Nanobody substitutions against a Nocardioides DUF3263 protein

The target is a DUF3263 domain-containing protein from Nocardioides, possibly a single domain of it: MEAITEGLTEFDREILELERQWWKYPAAKESAIRERWDISATRYYQLLNVLIDRPEALEYDPMLVRRLHRVRDARRDRRSQDRALST

Starting nanobody binder, numbered sequentially along the chain: EVQLVESGGGLVQAGESLRLSCAASGSIADAVKMGWYRQPPGKQREGVAAIYIDGDTSYAESVKGRFAISKANAKNTVYLQMNSLRPEDTAVYYCKVSNTGGTYWGQGTQVTVSS

This is the structural model for those sequences.
Amino acid sequence: MEAITEGLTEFDREILELERQWWKYPAAKESAIRERWDISATRYYQLLNVLIDRPEALEYDPMLVRRLHRVRDARRDRRSQDRALST
Amino acid sequence: EVQLVESGGGLVQAGESLRLSCAASGSIADAVKMGWYRQPPGKQREGVAAIYIDGDTSYAESVKGRFAISKANAKNTVYLQMNSLRPEDTAVYYCKVSNTGGTYWGQGTQVTVSS
Repeated sequence: MEAITEGLTEFDREILELERQWWKYPAAKESAIRERWDISATRYYQLLNVLIDRPEALEYDPMLVRRLHRVRDARRDRRSQDRALST
Repeated sequence: EVQLVESGGGLVQAGESLRLSCAASGSIADAVKMGWYRQPPGKQREGVAAIYIDGDTSYAESVKGRFAISKANAKNTVYLQMNSLRPEDTAVYYCKVSNTGGTYWGQGTQVTVSS
């Protein structure tokens, strides 16, 4: 009970557990999210993006969190390159 | 396991207000999503309003500006303030809570709006 209010909630840990799974199809992941918590994919990724920047998440699963950062950084780099190519 | 009990429904005239309450048997502080749904006579259940774990809210287009969802974690209660009620708001209103343990529904409370 102690530190749980300052650390990861059960929801936070379940998000990270779901991210560990291999999802062949994005639609299957989005359906699981809706079924599990009744939230949209958009809201899920908003919550995930905030979660993976918290030190507690890195402490919980360093390999996963570093991987998720790399995916996010790659998407940001593609957007920057796309903007630089536009007139 | 969370049990939900709605209250505050009744018969009102168009233009009047009602406040629905949904009392939970356990803590709602860790709820991922809490919301109000309604089932009009002869129609499918539809979403009305939701409040999320981060405090953000969402509303059906038909109720925006008239209805307001809120929660009081200390009272384990979710509210729906319904203003400027219309006959088409007539329905059984259900509370729904989703947390890591599952999704839970209340039994519903009838709201009837006469013209």

All structures and binding effects here are computed predictions, not measurements.

1. If the binder is edited by changing isoleucine 53 to lysine and lysine 96 to glutamine, it is predicted to bind less strongly than the starting design, our initial reference. Ile53 in CDR2 packs against the target's Phe11, while Lys96 in CDR3 forms a salt bridge with the target's Asp38. The mutant cannot be placed reliably. Putting charge beside an aromatic ring and neutralizing a salt-bridge partner could each be responsible.

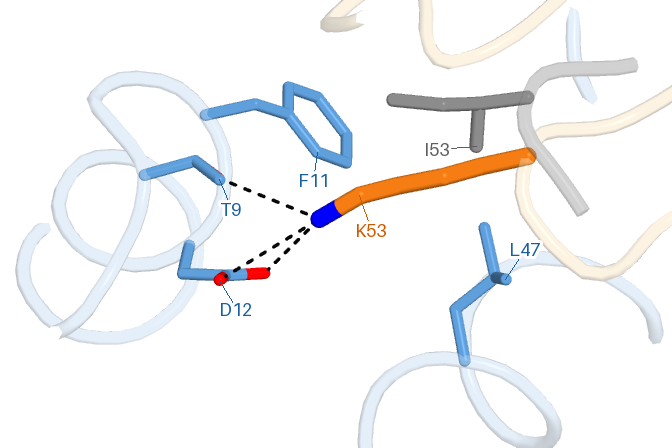
Isoleucine 53 to lysine near target Phe11 and Leu47, with the old side chain gray, the new one orange and target residues blue. Only one of the repeated predictions is pictured each time, with dashes for its possible hydrogen bonds; the description keeps to bonds found in a majority of the models.

2. Next is lysine 33 to arginine, and predicted affinity worsens. Lys33 in CDR1 lies against the target's Asp38 and Ile39, reaching Asp38 with both a salt bridge and a hydrogen bond to its backbone. Arginine keeps the charge, yet the model finds no convincing complex. Its broader tip may suit this spot less well.

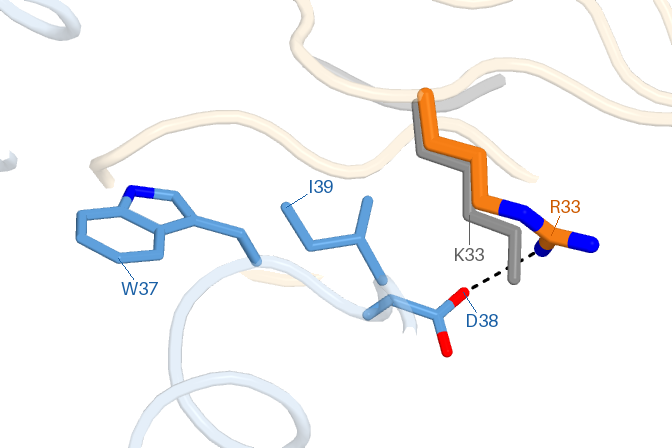
Lysine 33 to arginine, with target Trp37, Asp38 and Ile39.

3. My guess from the modelling is that tyrosine 52 to tryptophan plus isoleucine 53 to valine weakens binding. Tyr52 in CDR2 rests on the target's Ile39 and Arg43, and Ile53 on its Phe11. The mutant's orientation is uncertain, so I can only suggest that the larger ring fits awkwardly or that valine falls short of Phe11.

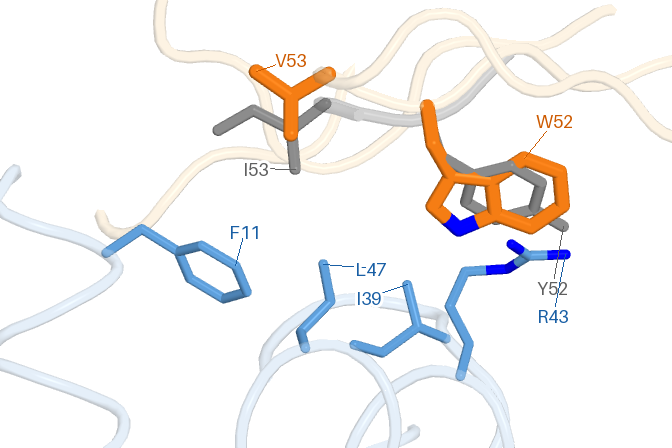
Tyrosine 52 to tryptophan and isoleucine 53 to valine, laid onto the reference pose beside target Phe11, Ile39 and Arg43.

4. With the reference as the baseline, tyrosine 52 to arginine plus aspartate 56 to lysine lowers predicted affinity. Both original CDR2 residues meet the target's Arg43, Tyr52 by packing and Asp56 through a salt bridge. No dependable pose emerges. Repulsion is a plausible cause, since both replacements bring positive charge toward an arginine.

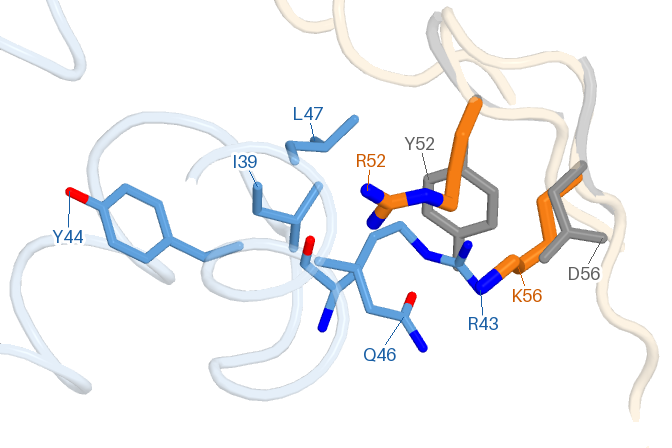
Tyrosine 52 to arginine and aspartate 56 to lysine, overlaid on the reference pose near target Ile39, Arg43 and Leu47.

5. For the mutant with valine 32 to glycine and lysine 33 to histidine, computed affinity falls. Val32 in CDR1 touches a hydrophobic cluster on the target, made of Phe11, Trp37 and Ile39. Glycine has no side chain to offer it, and histidine, shorter than lysine and mostly neutral, is probably a poor partner for the target's Asp38. The docking is too uncertain to separate these effects, and the starting design remains the reference.

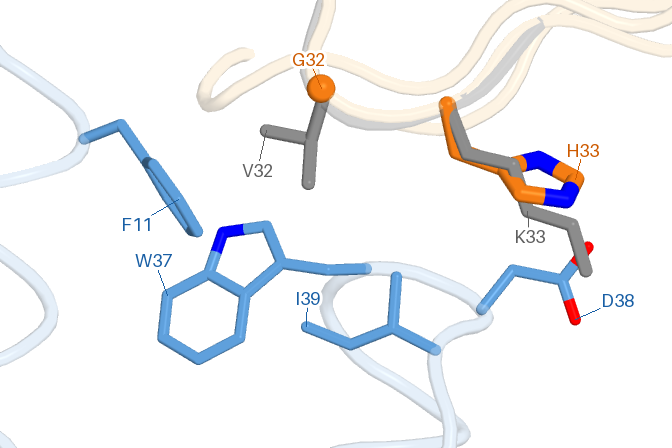
Valine 32 to glycine and lysine 33 to histidine, placed on the reference pose with target Phe11, Trp37, Asp38 and Ile39.

6. If the binder is edited by changing threonine 103 to leucine, it is predicted to bind much more strongly. Thr103 in CDR3 has no lasting contact, whereas leucine packs against the target's Trp37. The binder's Ser98 also gains a hydrogen bond to that tryptophan's backbone. A longer, nonpolar side chain seems to reach the indole ring and help seat the loop. This mutant becomes the reference.

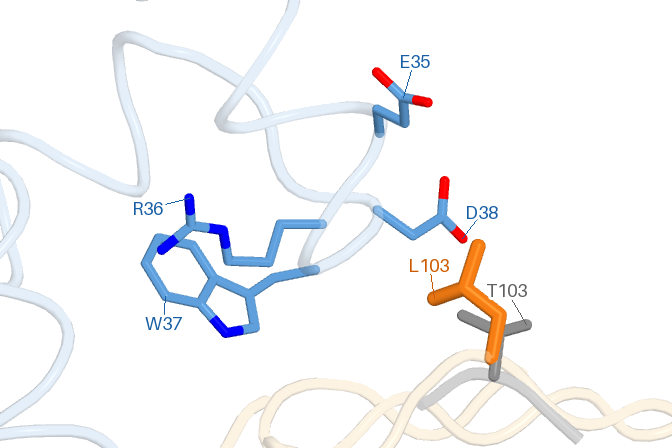
Threonine 103 to leucine, with target Glu35, Arg36, Trp37 and Asp38.

7. With tyrosine 52 to glutamate and isoleucine 53 to leucine, predicted affinity worsens sharply. In the reference, Tyr52 covers the target's Ile39 and Arg43, and Ile53 touches its Phe11 and Leu47. Glutamate could in principle pair with Arg43, but the model settles on no clear binding mode. Losing the ring, reshaping the hydrophobic residue next to it, or both may explain this.

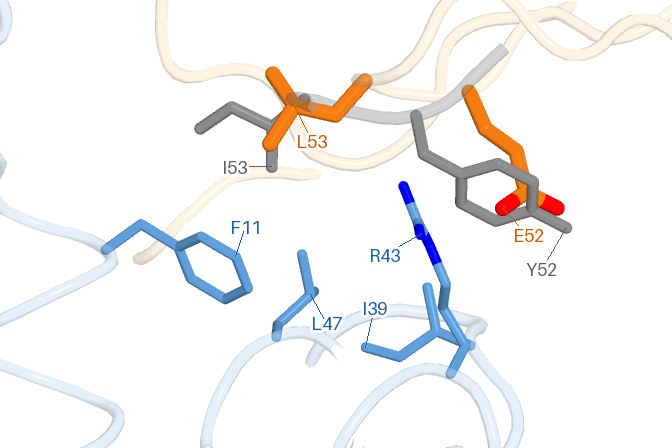
Tyrosine 52 to glutamate and isoleucine 53 to leucine, with target Phe11, Ile39, Arg43 and Leu47.

8. My reading of the prediction is that asparagine 99 to arginine plus glycine 101 to tyrosine strengthens binding. In CDR3, Gly101 has no steady partner, but Tyr101 lies against the target's Glu10 and Glu14 and hydrogen-bonds to Glu14. The binder's Thr100 also gains a backbone hydrogen bond to the target's Trp37. Position 99 only grazes the target's Arg36 and Trp37, before and after. Tyrosine has the more visible role, though neither substitution is tested alone, and both join the reference.

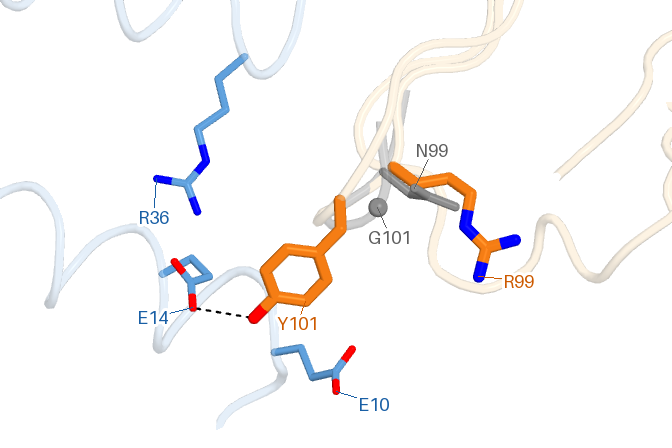
Asparagine 99 to arginine and glycine 101 to tyrosine, with target Glu10, Glu14 and Arg36.

9. Against this reference, serine 98 to leucine greatly lowers predicted affinity. Ser98 in CDR3 sits against the target's Trp37 and hydrogen-bonds to its backbone. Leucine leaves the complex without a trustworthy pose. It lacks the hydroxyl and is also considerably bigger, so crowding where the loop runs close to the target is a reasonable suspect.

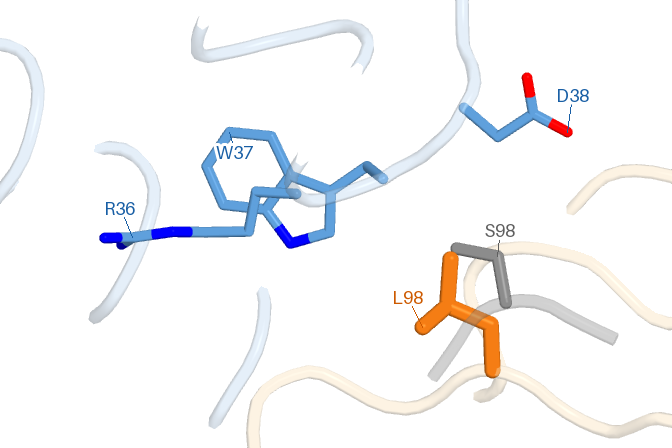
Serine 98 to leucine, with target Arg36, Trp37 and Asp38.

10. For the mutant with tyrosine 101 to glycine and leucine 103 to serine, computed affinity falls steeply. Gly101 gives up the target's Glu10 and Glu14, and Ser103 no longer reaches its Trp37. The binder's Ser98 also loses hold of Trp37, and its Lys96 stops packing on the target's Asp38. Elsewhere, binder Val32 gains packing on target Ile39 and binder Thr100 a hydrogen bond to Trp37, apparently too little to make up for the CDR3 losses.

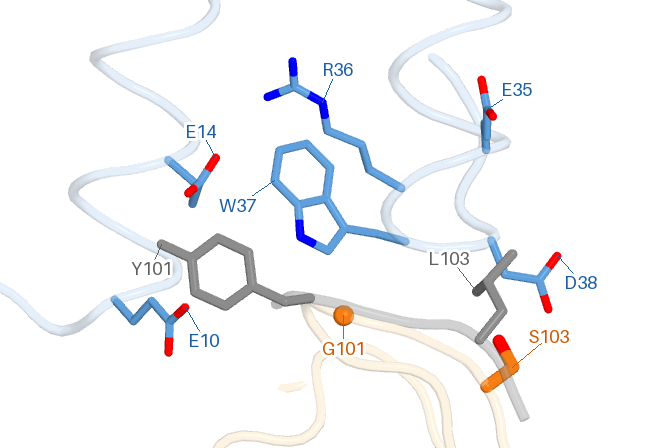
Tyrosine 101 to glycine and leucine 103 to serine, with target Glu10, Glu14, Trp37 and Asp38.

11. If the binder is edited by changing leucine 103 to tyrosine, it is expected to bind less strongly. Tyrosine leaves the target's Trp37 and merely brushes its Glu35. The Ser98 hydrogen bond to Trp37 and the Lys96 packing on Asp38 disappear too. Since threonine and serine also miss the tryptophan, the site seems to favor leucine's particular size and aliphatic shape.

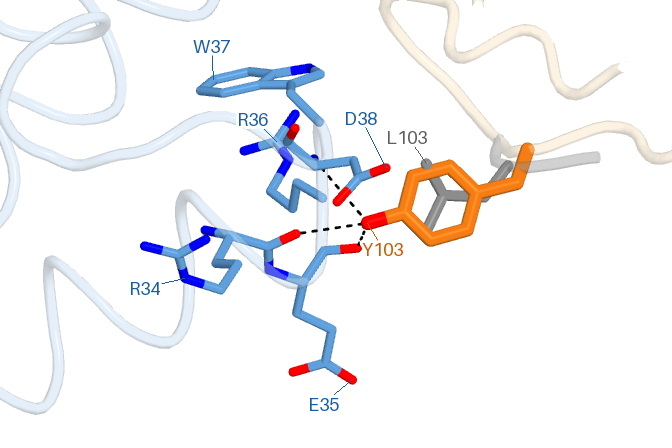
Leucine 103 to tyrosine, with target Glu35, Arg36, Trp37 and Asp38.

12. Next is threonine 100 to glycine, and predicted affinity worsens greatly. Thr100 in CDR3 nestles against the target's Glu10, Phe11 and Glu14, while its backbone hydrogen-bonds to the target's Trp37. The mutant has no well-defined placement. Glycine could still make a backbone bond, so lost side-chain packing or a floppier loop is the likelier explanation.

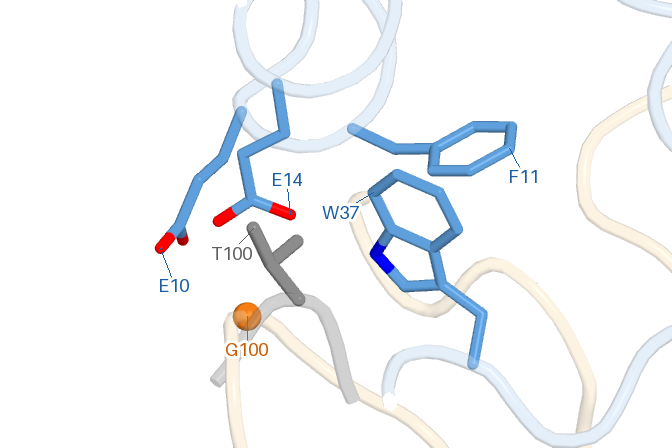
Threonine 100 to glycine, with target Glu10, Phe11, Glu14 and Trp37.

13. My guess from the model is that lysine 33 to arginine plus serine 58 to asparagine weakens binding. This time Arg33 reproduces lysine's interactions with the target's Asp38 and Ile39, and position 58 in CDR2 only skims the target's Arg43 with either residue. The contacts do not explain the drop, although it agrees with the result for arginine alone in mutant 2.

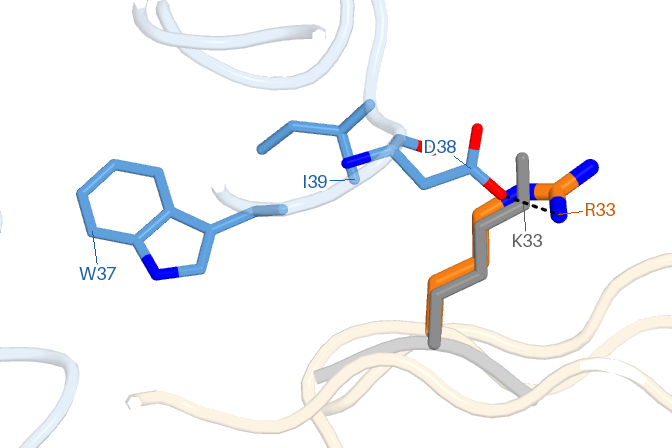
Lysine 33 to arginine, with target Trp37, Asp38 and Ile39.

14. Taking the reference as the baseline, tyrosine 101 to arginine lowers predicted affinity. Arginine forms a salt bridge with the target's Glu14, replacing tyrosine's hydrogen bond and its packing across Glu10 and Glu14. Acidic as this patch is, a ring covering the glutamate side chains appears to be worth more than a flexible charge pair.

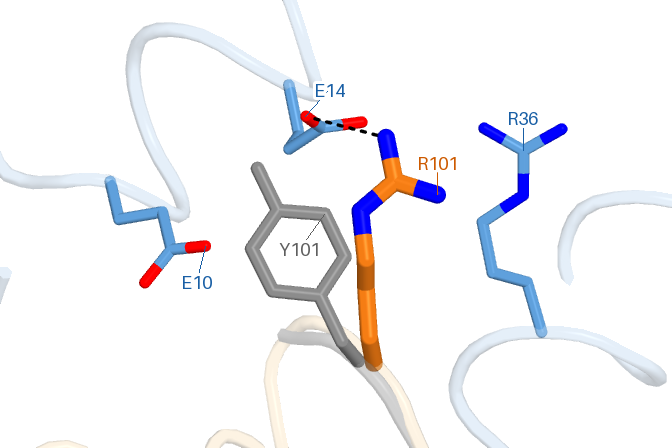
Tyrosine 101 to arginine, with target Glu10, Glu14 and Arg36.

15. For the mutant with methionine 34 to valine and serine 98 to alanine, computed affinity rises. Position 34 in CDR1 has no consistent target contact with either residue, so any effect there is presumably indirect. Ala98 keeps the packing on the target's Trp37 while giving up serine's hydrogen bond. That bond is evidently dispensable here, which points to bulk as leucine's problem in mutant 9. The credit cannot be divided between the substitutions, and both enter the reference.

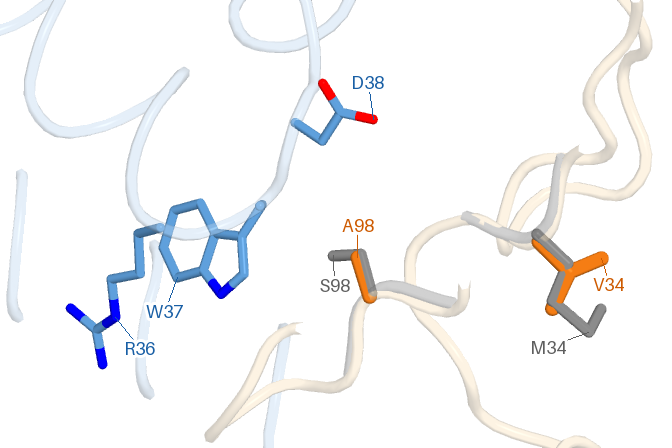
Serine 98 to alanine, from the mutant that also has methionine 34 to valine, with target Arg36, Trp37 and Asp38.

16. If the binder is edited by changing aspartate 56 to glutamate, it is predicted to bind about as strongly. Glu56 packs against the target's Arg43 but loses the salt bridge, which the binder's nearby Asp54 takes over. The exchange seems roughly even, and the reference keeps Asp56.

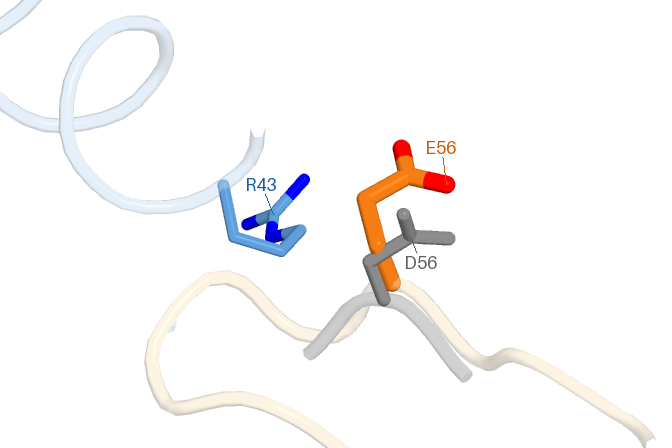
Aspartate 56 to glutamate, with target Arg43.

The best design overall is mutant 15, which differs from the start by Val34, Ala98, Arg99, Tyr101 and Leu103. Its interface is modelled with confidence, and its predicted binding is far better than that of the starting design.

Final sequence: EVQLVESGGGLVQAGESLRLSCAASGSIADAVKVGWYRQPPGKQREGVAAIYIDGDTSYAESVKGRFAISKANAKNTVYLQMNSLRPEDTAVYYCKVARTYGLYWGQGTQVTVSS

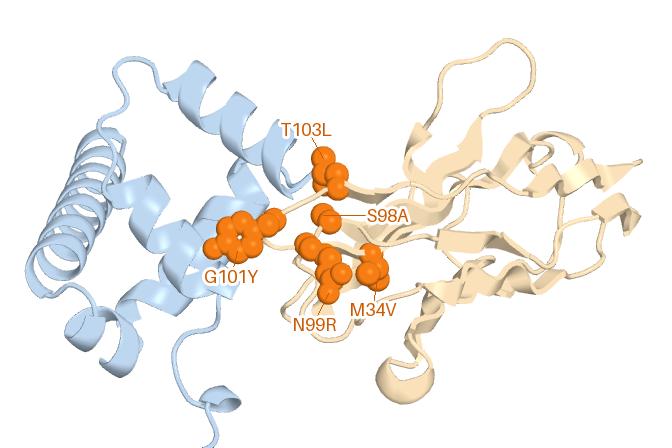
The final complex, with the target pale blue, the binder pale orange and the side chains that differ from the start as orange spheres.

The predictions favor a binder that surrounds the target's Trp37 with well-fitted nonpolar side chains: leucine at 103, a small residue at 98 and valine at 32. The target's Glu10 and Glu14 are best covered by Thr100 and Tyr101. Its Asp38 takes salt bridges from Lys33 and Lys96, plus a hydrogen bond from the binder's framework Tyr37. In CDR2, the models favor keeping Tyr52 on the target's Ile39 and Arg43, Ile53 on its Phe11, and an acidic residue within reach of Arg43, though the evidence for 52 and 53 comes only from paired substitutions.

They disfavor bulk at binder position 98, glycine at 100, arginine at 33 or 101, small polar residues or tyrosine at 103, and added positive charge facing the target's Arg43.